Target, a DUF971 domain-containing protein from a Chloroflexota bacterium: MMAAELGVENVELSAEGVTIHWTDGHTCFYTGKYLRINCACAECVEEWTNRKLLDPATIDANIMALDYLKIGRYALQFLWSDGHYTGIYPFTMLRMLCQHVDDEG

Starting design, a 90-residue minibinder: NSREEFWAKVFEKILDQFRRHLDYLERELERLEEEEDPDEEEIERIKDLIELVKDYMGELKEVWKETGDFEAVKEIFRRFMRDFFEAEQQ

Modelled complex:
Amino acid sequence: MMAAELGVENVELSAEGVTIHWTDGHTCFYTGKYLRINCACAECVEEWTNRKLLDPATIDANIMALDYLKIGRYALQFLWSDGHYTGIYPFTMLRMLCQHVDDEG
Amino acid sequence: NSREEFWAKVFEKILDQFRRHLDYLERELERLEEEEDPDEEEIERIKDLIELVKDYMGELKEVWKETGDFEAVKEIFRRFMRDFFEAEQQ
């Protein structure tokens, strides 16, 4: 698992999902719903208990990332088509989610 | 048209998220102000964040009303995100 040195070369947003090209040459694809239901912000996950507050069944299967912003050198933040914007996704988290999507895929 | 309808619904959801974000910050402010020995620096920081969210919410509403153009909304939203992140770092 790569840590703080991991970087993003490019992020592509489409109706099909989010594609991230990493500086180590790896490419990851995430469906919008998969990425959205893994949001860890205070609205989606209780801060002290890590209990999931977000019910995945409430998230539209066709949800899209409409825009993104790079946060420092360590994370991405997305604007979702359900209006949600408070989630910060560390690069390490995004790489872990990529392995799970590819393995289950 | 259905495309304009889609973006209008998205815009409404963004405003709903802004309202929930304001509710959260205002409750946090109330909690901090009610502490026996209030942290004045943190209180001022939360007040600044509340004003920033309110100001951008107004700007987003104005731009949507004037243009109906979601690309213009995204430009303002990107600026909001940067400013909010920077203000949080205070």

The site spans strands and loops of the target. The strands offer hydrophobic Leu66, Leu69, Ile71 and Leu79 beside acidic Asp67, while the loops supply Glu43 and the stretch from Asp82 to Tyr85. The binder meets them with helices 1 and 3.

All structures and effects described here come from computation, not measurement. Each trial edits the template, meaning the best design so far.

Trial 1 makes Phe85→Tyr in binder helix 3, where the phenylalanine rests on target Ile71. There is reason to expect that this makes binding stronger, and the variant becomes the template. The new ring keeps Ile71 and also reaches target Tyr74, so the hydroxyl probably extends a useful contact.

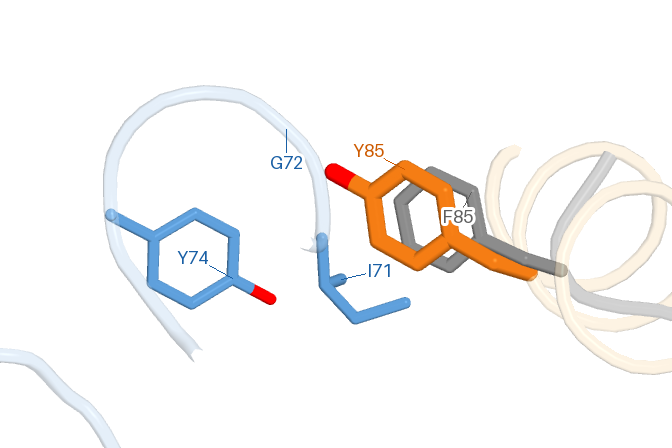
Binder Phe85→Tyr, with the old side chain in gray, the new one in orange, and target Ile71, Gly72 and Tyr74 in blue. Dashes in these pictures mark polar contacts in a single prediction; the discussion ignores those that don't recur across predictions.

Trial 2 makes Gln17→Ser/Tyr24→Arg in helix 1. Gln17 hydrogen-bonds to target Glu43 and His84 and lies along Gly83 to Tyr85, while Tyr24 touches target Ala42. With these edits, the binder is predicted to bind more tightly, and both are carried forward. Ser17 hydrogen-bonds to the backbone of target Gly83 and sits against Tyr85, whereas Arg24 only grazes the target. A small polar residue may fit this loop better, though neither edit is tested alone.

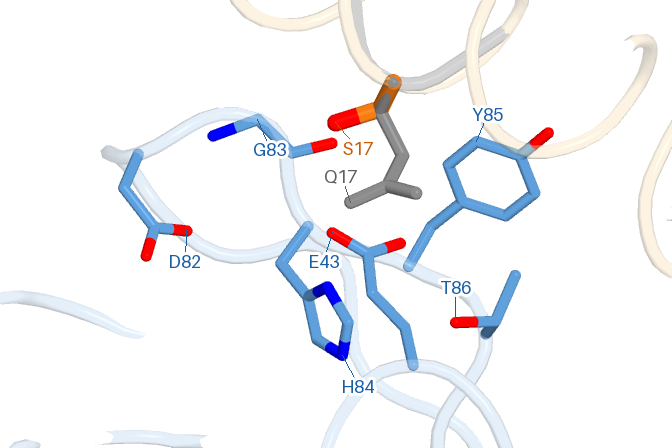
Gln17→Ser beside target Glu43, Gly83, His84 and Tyr85.

Trial 3 makes Phe70→Tyr in helix 3, at a contact with target Leu66. Predicted binding strength is lower than for the template. Tyr70 only brushes target Leu66 and Leu79, although binder Val10 now meets Leu66. A hydroxyl is probably unwelcome among these leucines.

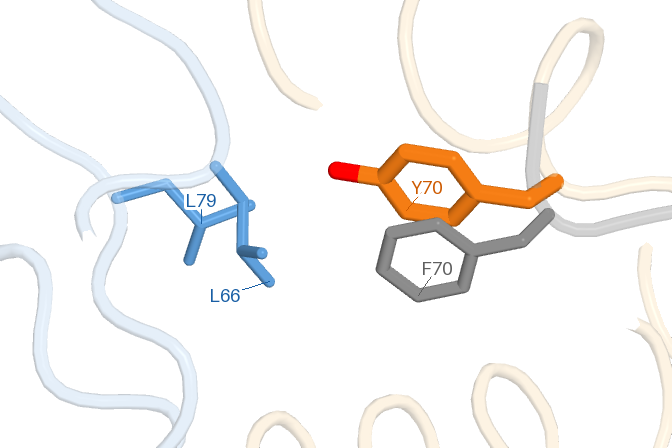
Phe70→Tyr with target Leu66 and Leu79.

Trial 4, Ser17→Ile, replaces the serine bonded to the backbone of target Gly83. Once isoleucine is in place, the binder is expected to bind far more loosely. No reliable pose emerges. Isoleucine cannot make that hydrogen bond, and its branched side chain may crowd the loop.

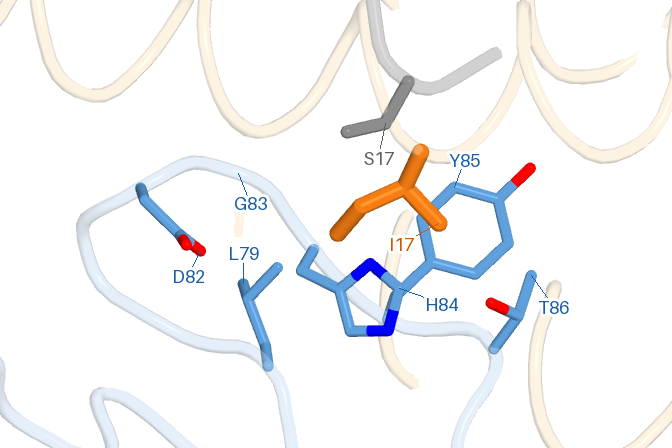
Ser17→Ile laid onto the template's pose, near target Gly83, His84 and Tyr85.

Trial 5 makes Asp55→Gly/Lys61→Arg in helix 2, where neither residue has a lasting contact with the target. The variant is no different from the template in predicted binding and is not kept. The new residues also stay clear of the target, which likely explains the result.

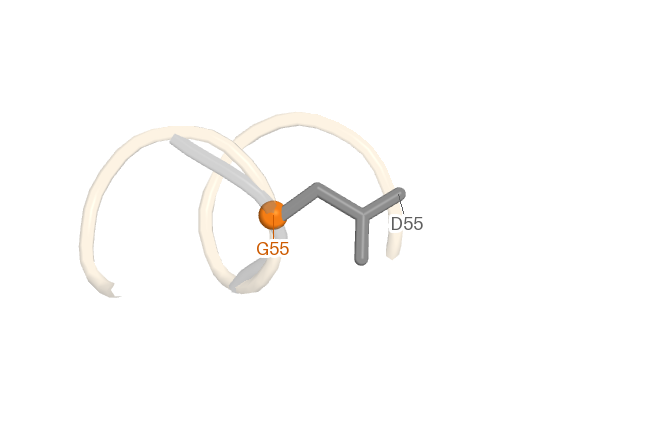
Asp55→Gly, with no target residue near enough to draw.

Trial 6 makes Lys13→Leu in helix 1, where the lysine lies against target Asp82. There is reason to expect neither stronger nor weaker binding, so the template stands. Leucine keeps the contact, suggesting that it depends on the carbon chain more than the charge.

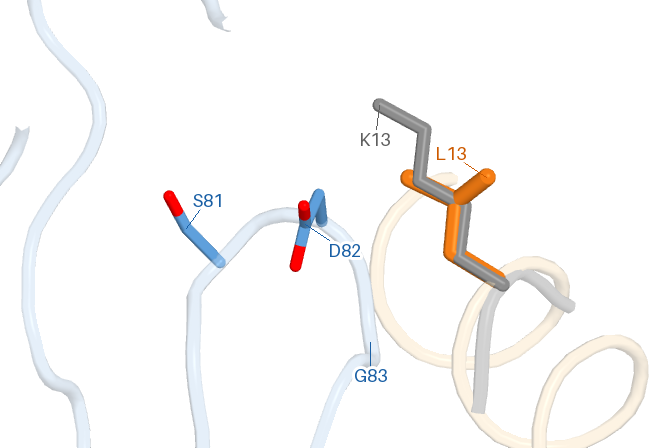
Lys13→Leu beside target Ser81, Asp82 and Gly83.

Trial 7 makes His21→Glu/Arg24→Ala in helix 1. His21 hydrogen-bonds to target Tyr85 and nestles against it and Thr86, while Arg24 skims target Ala42 and Glu43. This pair is predicted to loosen binding. Glu21 loses the hydrogen bond and most of the packing, and Ala24 has no steady partner. Those losses, or added negative charge near target Glu43, could be responsible.

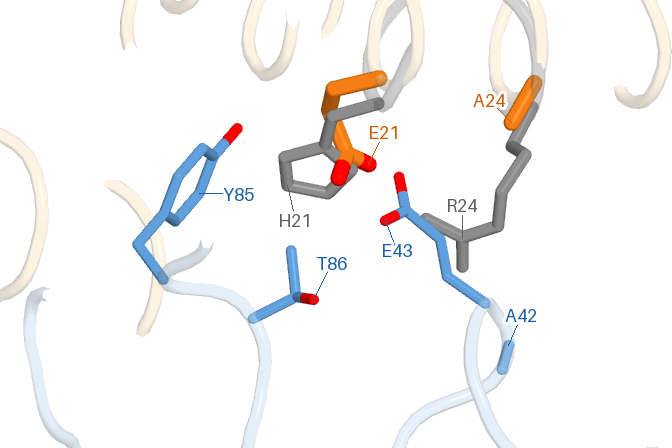
His21→Glu/Arg24→Ala with target Ala42, Glu43, Tyr85 and Thr86.

Trial 8, Ile14→Asn/Ser17→Thr, changes the helix 1 residues that meet target Leu79 and Gly83, respectively. Computed binding strength is far lower than for the template. The binder cannot be placed with confidence. A polar asparagine may suit the leucine poorly, threonine's extra methyl may crowd the loop, or both.

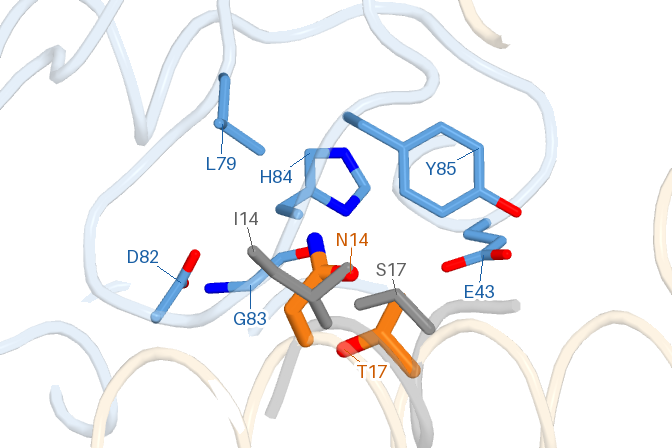
Ile14→Asn/Ser17→Thr near target Leu79, Gly83 and Tyr85.

Trial 9 makes Val10→Phe/Arg82→Lys. Val10 in helix 1 lightly touches target Leu66 and Ser81, and Arg82 in helix 3 leans on target Leu69. With both edits in place, the binder is predicted to bind far more loosely. Phe10 reaches target Leu66, Leu79 and Ser81, but binder Trp7 and Phe70 lose Leu66, and Lys82 lets go of Leu69. The new ring may displace its neighbours, although the lost arginine could also matter.

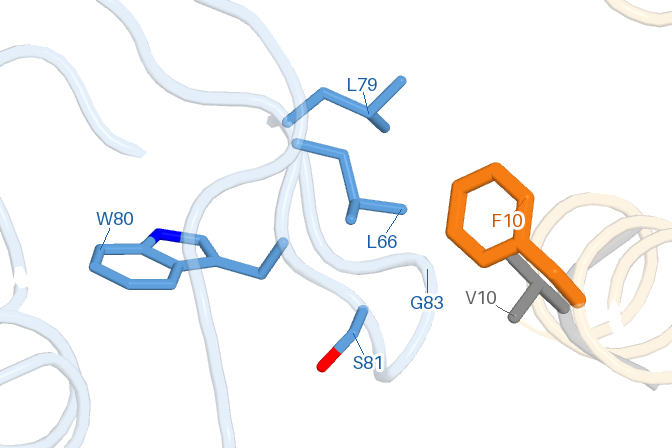
Val10→Phe among target Leu66, Leu79 and Ser81.

Trial 10, Ile14→Ala/Arg82→Tyr, alters contacts with target Leu79 and Leu69, respectively. The variant is modelled as a much weaker binder than the template. Ala14 leaves Leu79 and merely grazes target Gly83, and Tyr82 hardly reaches Leu69. Binder Phe70 picks up Leu79, apparently without making up for the lost packing.

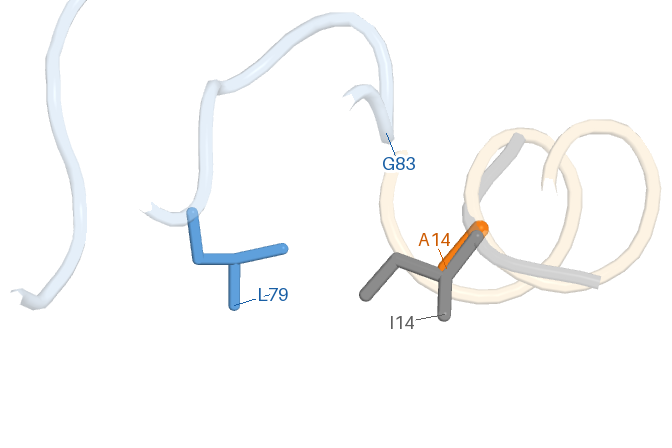
Ile14→Ala with target Leu79 and Gly83.

Trial 11 makes Phe18→Trp/Lys74→Arg. Phe18 in helix 1 touches target Tyr85, and Lys74 in helix 3 touches target Asp67. There is reason to expect weaker binding. Trp18 retains its partner, Arg74 gains a salt bridge to Asp67, and binder Arg78 hydrogen-bonds to the backbone of target Tyr68, but binder Phe70 loses target Leu66. The larger side chains may shift the fit at a cost that the new polar contacts do not repay.

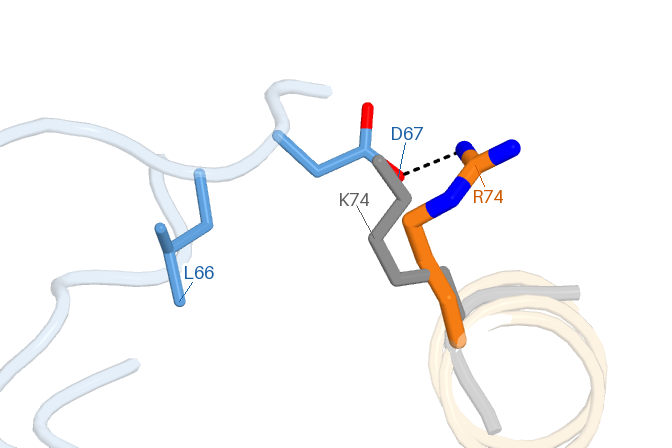
Lys74→Arg beside target Leu66 and Asp67.

Trial 12 makes Arg20→Phe in helix 1, where the arginine forms a salt bridge with target Glu43. The prediction for this edit is much looser binding. No dependable pose is found, plausibly because an uncharged ring cannot replace the arginine's pairing with the carboxylate.

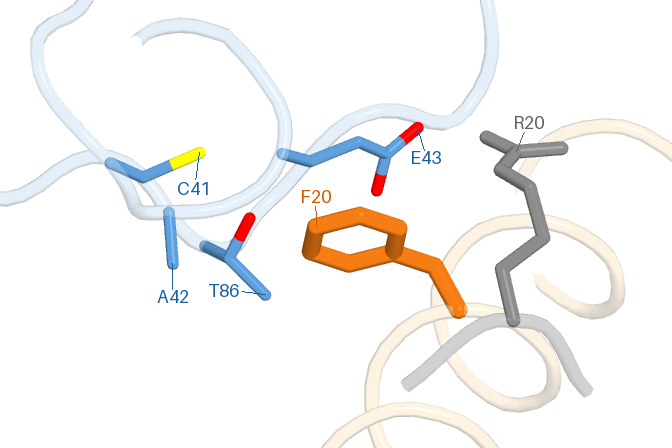
Arg20→Phe laid onto the template's pose, near target Ala42, Glu43 and Thr86.

Trial 13 makes His21→Thr/Arg78→Pro. His21 engages target Tyr85 and Thr86, and Arg78 in helix 3 forms a salt bridge with target Asp67. Modelled binding strength falls far below the template's. Thr21 keeps the hydrogen bond to Tyr85 without the packing, the salt bridge disappears, and binder Phe77 loses target Tyr85. Proline may also distort the helix, but the two edits cannot be separated.

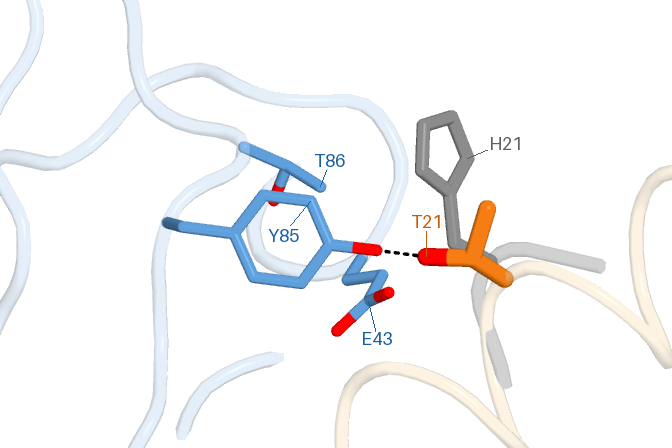
His21→Thr with target Glu43, Tyr85 and Thr86.

Trial 14, Ser17→Leu, returns to the serine against target Gly83 and Tyr85. Once leucine is there, the binder is expected to hold the target far more loosely. As with isoleucine, its placement is uncertain, which supports the inference that this position needs a small hydrogen-bonding side chain.

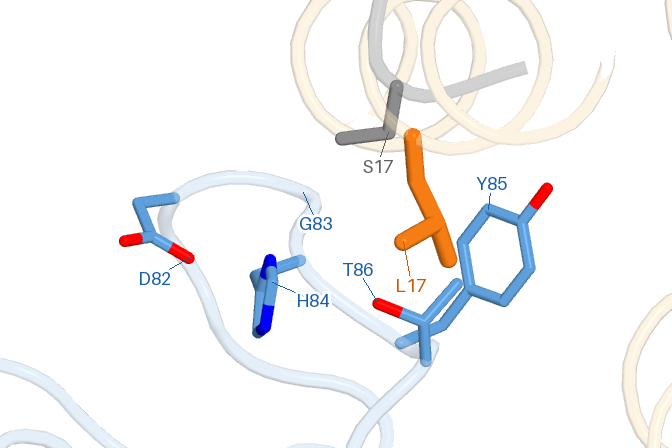
Ser17→Leu laid onto the template's pose, beside target Asp82 to Thr86.

Trial 15 makes Phe18→Met/Phe77→Met. Both rings touch target Tyr85, and Phe77, in helix 3, also meets target Leu79. The variant is predicted to be a stronger binder and becomes the template. The methionines keep those contacts, and binder Ser17 now also settles against target Gly83. Flexible hydrophobic chains may let the helices seat more closely, though the credit belongs to the pair.

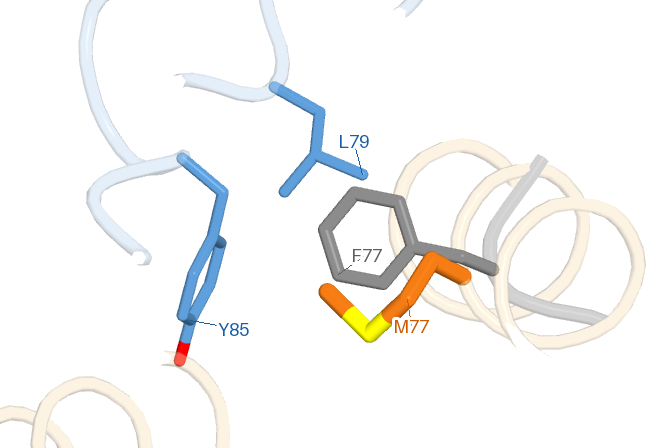
Phe77→Met with target Leu79 and Tyr85.

Trial 16 makes Phe80→Gly in helix 3, at another contact with target Tyr85. There is reason to expect about the same binding, and the template is unchanged. Gly80 loses the contact, but binder Phe84 takes it up and binder Met81 reaches target Phe78, which probably compensates.

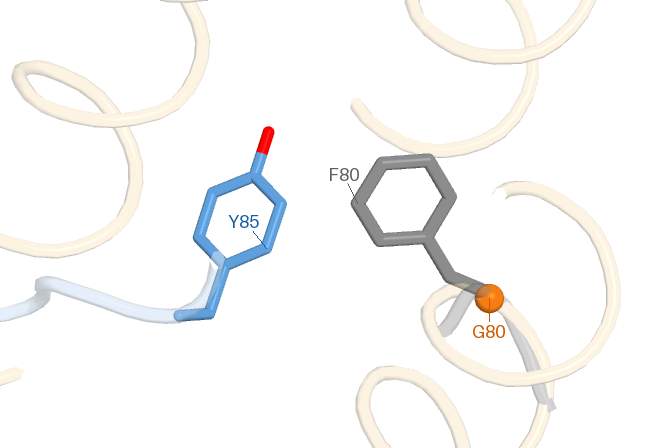
Phe80→Gly beside target Tyr85.

Trial 17 makes Phe6→Tyr/Arg24→Ala in helix 1. Phe6 skims target Met64, and in this template Arg24 forms a salt bridge with target Glu43. The edited binder is predicted to bind much like the template, which is retained. Tyr6 brushes target Met64 and Ser81, the bridge is lost, and binder Ser17 eases away from target Gly83. Arg24 thus seems dispensable, pointing to His21→Glu as the likelier cause in trial 7.

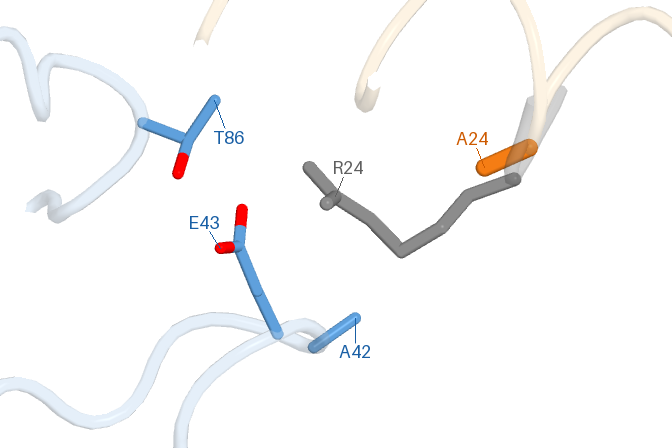
Arg24→Ala with target Ala42, Glu43 and Thr86.

The best design is the template from trial 15, carrying Gln17→Ser/Phe18→Met/Tyr24→Arg/Phe77→Met/Phe85→Tyr. It is predicted to bind far more strongly than the starting design, and its interface is modelled with confidence.

Final design: NSREEFWAKVFEKILDSMRRHLDRLERELERLEEEEDPDEEEIERIKDLIELVKDYMGELKEVWKETGDFEAVKEIMRRFMRDFYEAEQQ

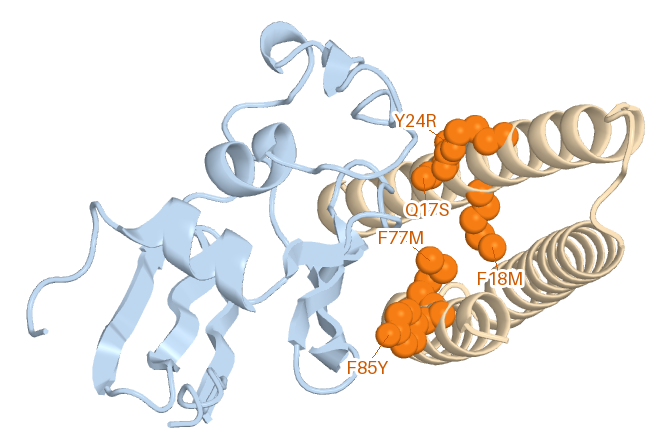
The final complex, with the target in pale blue, the binder in pale orange, and side chains that differ from the start as orange spheres.

The predictions favor a hydrophobic centre over target Leu79 and Tyr85, supplied by binder Ile14, Met18 and Met77. Beside it, binder Trp7 and Phe70 cover target Leu66, and binder Met81 and Arg82 cover target Leu69. At binder position 85, tyrosine is preferred to phenylalanine; in the final model it lies against target Ile71 and Ile88 and hydrogen-bonds to Tyr74.

For polar contacts, they favor a small serine at binder position 17 for the backbone of target Gly83, histidine at 21 for target Tyr85, and arginine at 20 and 78 for target Glu43 and Asp67. The evidence for positions 14, 18, 21, 77, 78 and 82 comes only from paired edits, and Trp7 and Met81 are untested. Binder positions 6, 13, 24, 55, 61 and 80 appear more tolerant.

The predictions argue against bulky hydrophobic residues at binder position 17, a hydroxyl on Phe70 and loss of the Arg20 salt bridge. Less directly, they disfavor a small or polar residue at 14, proline within helix 3, and larger side chains that gain contacts while pulling binder Phe70 off target Leu66.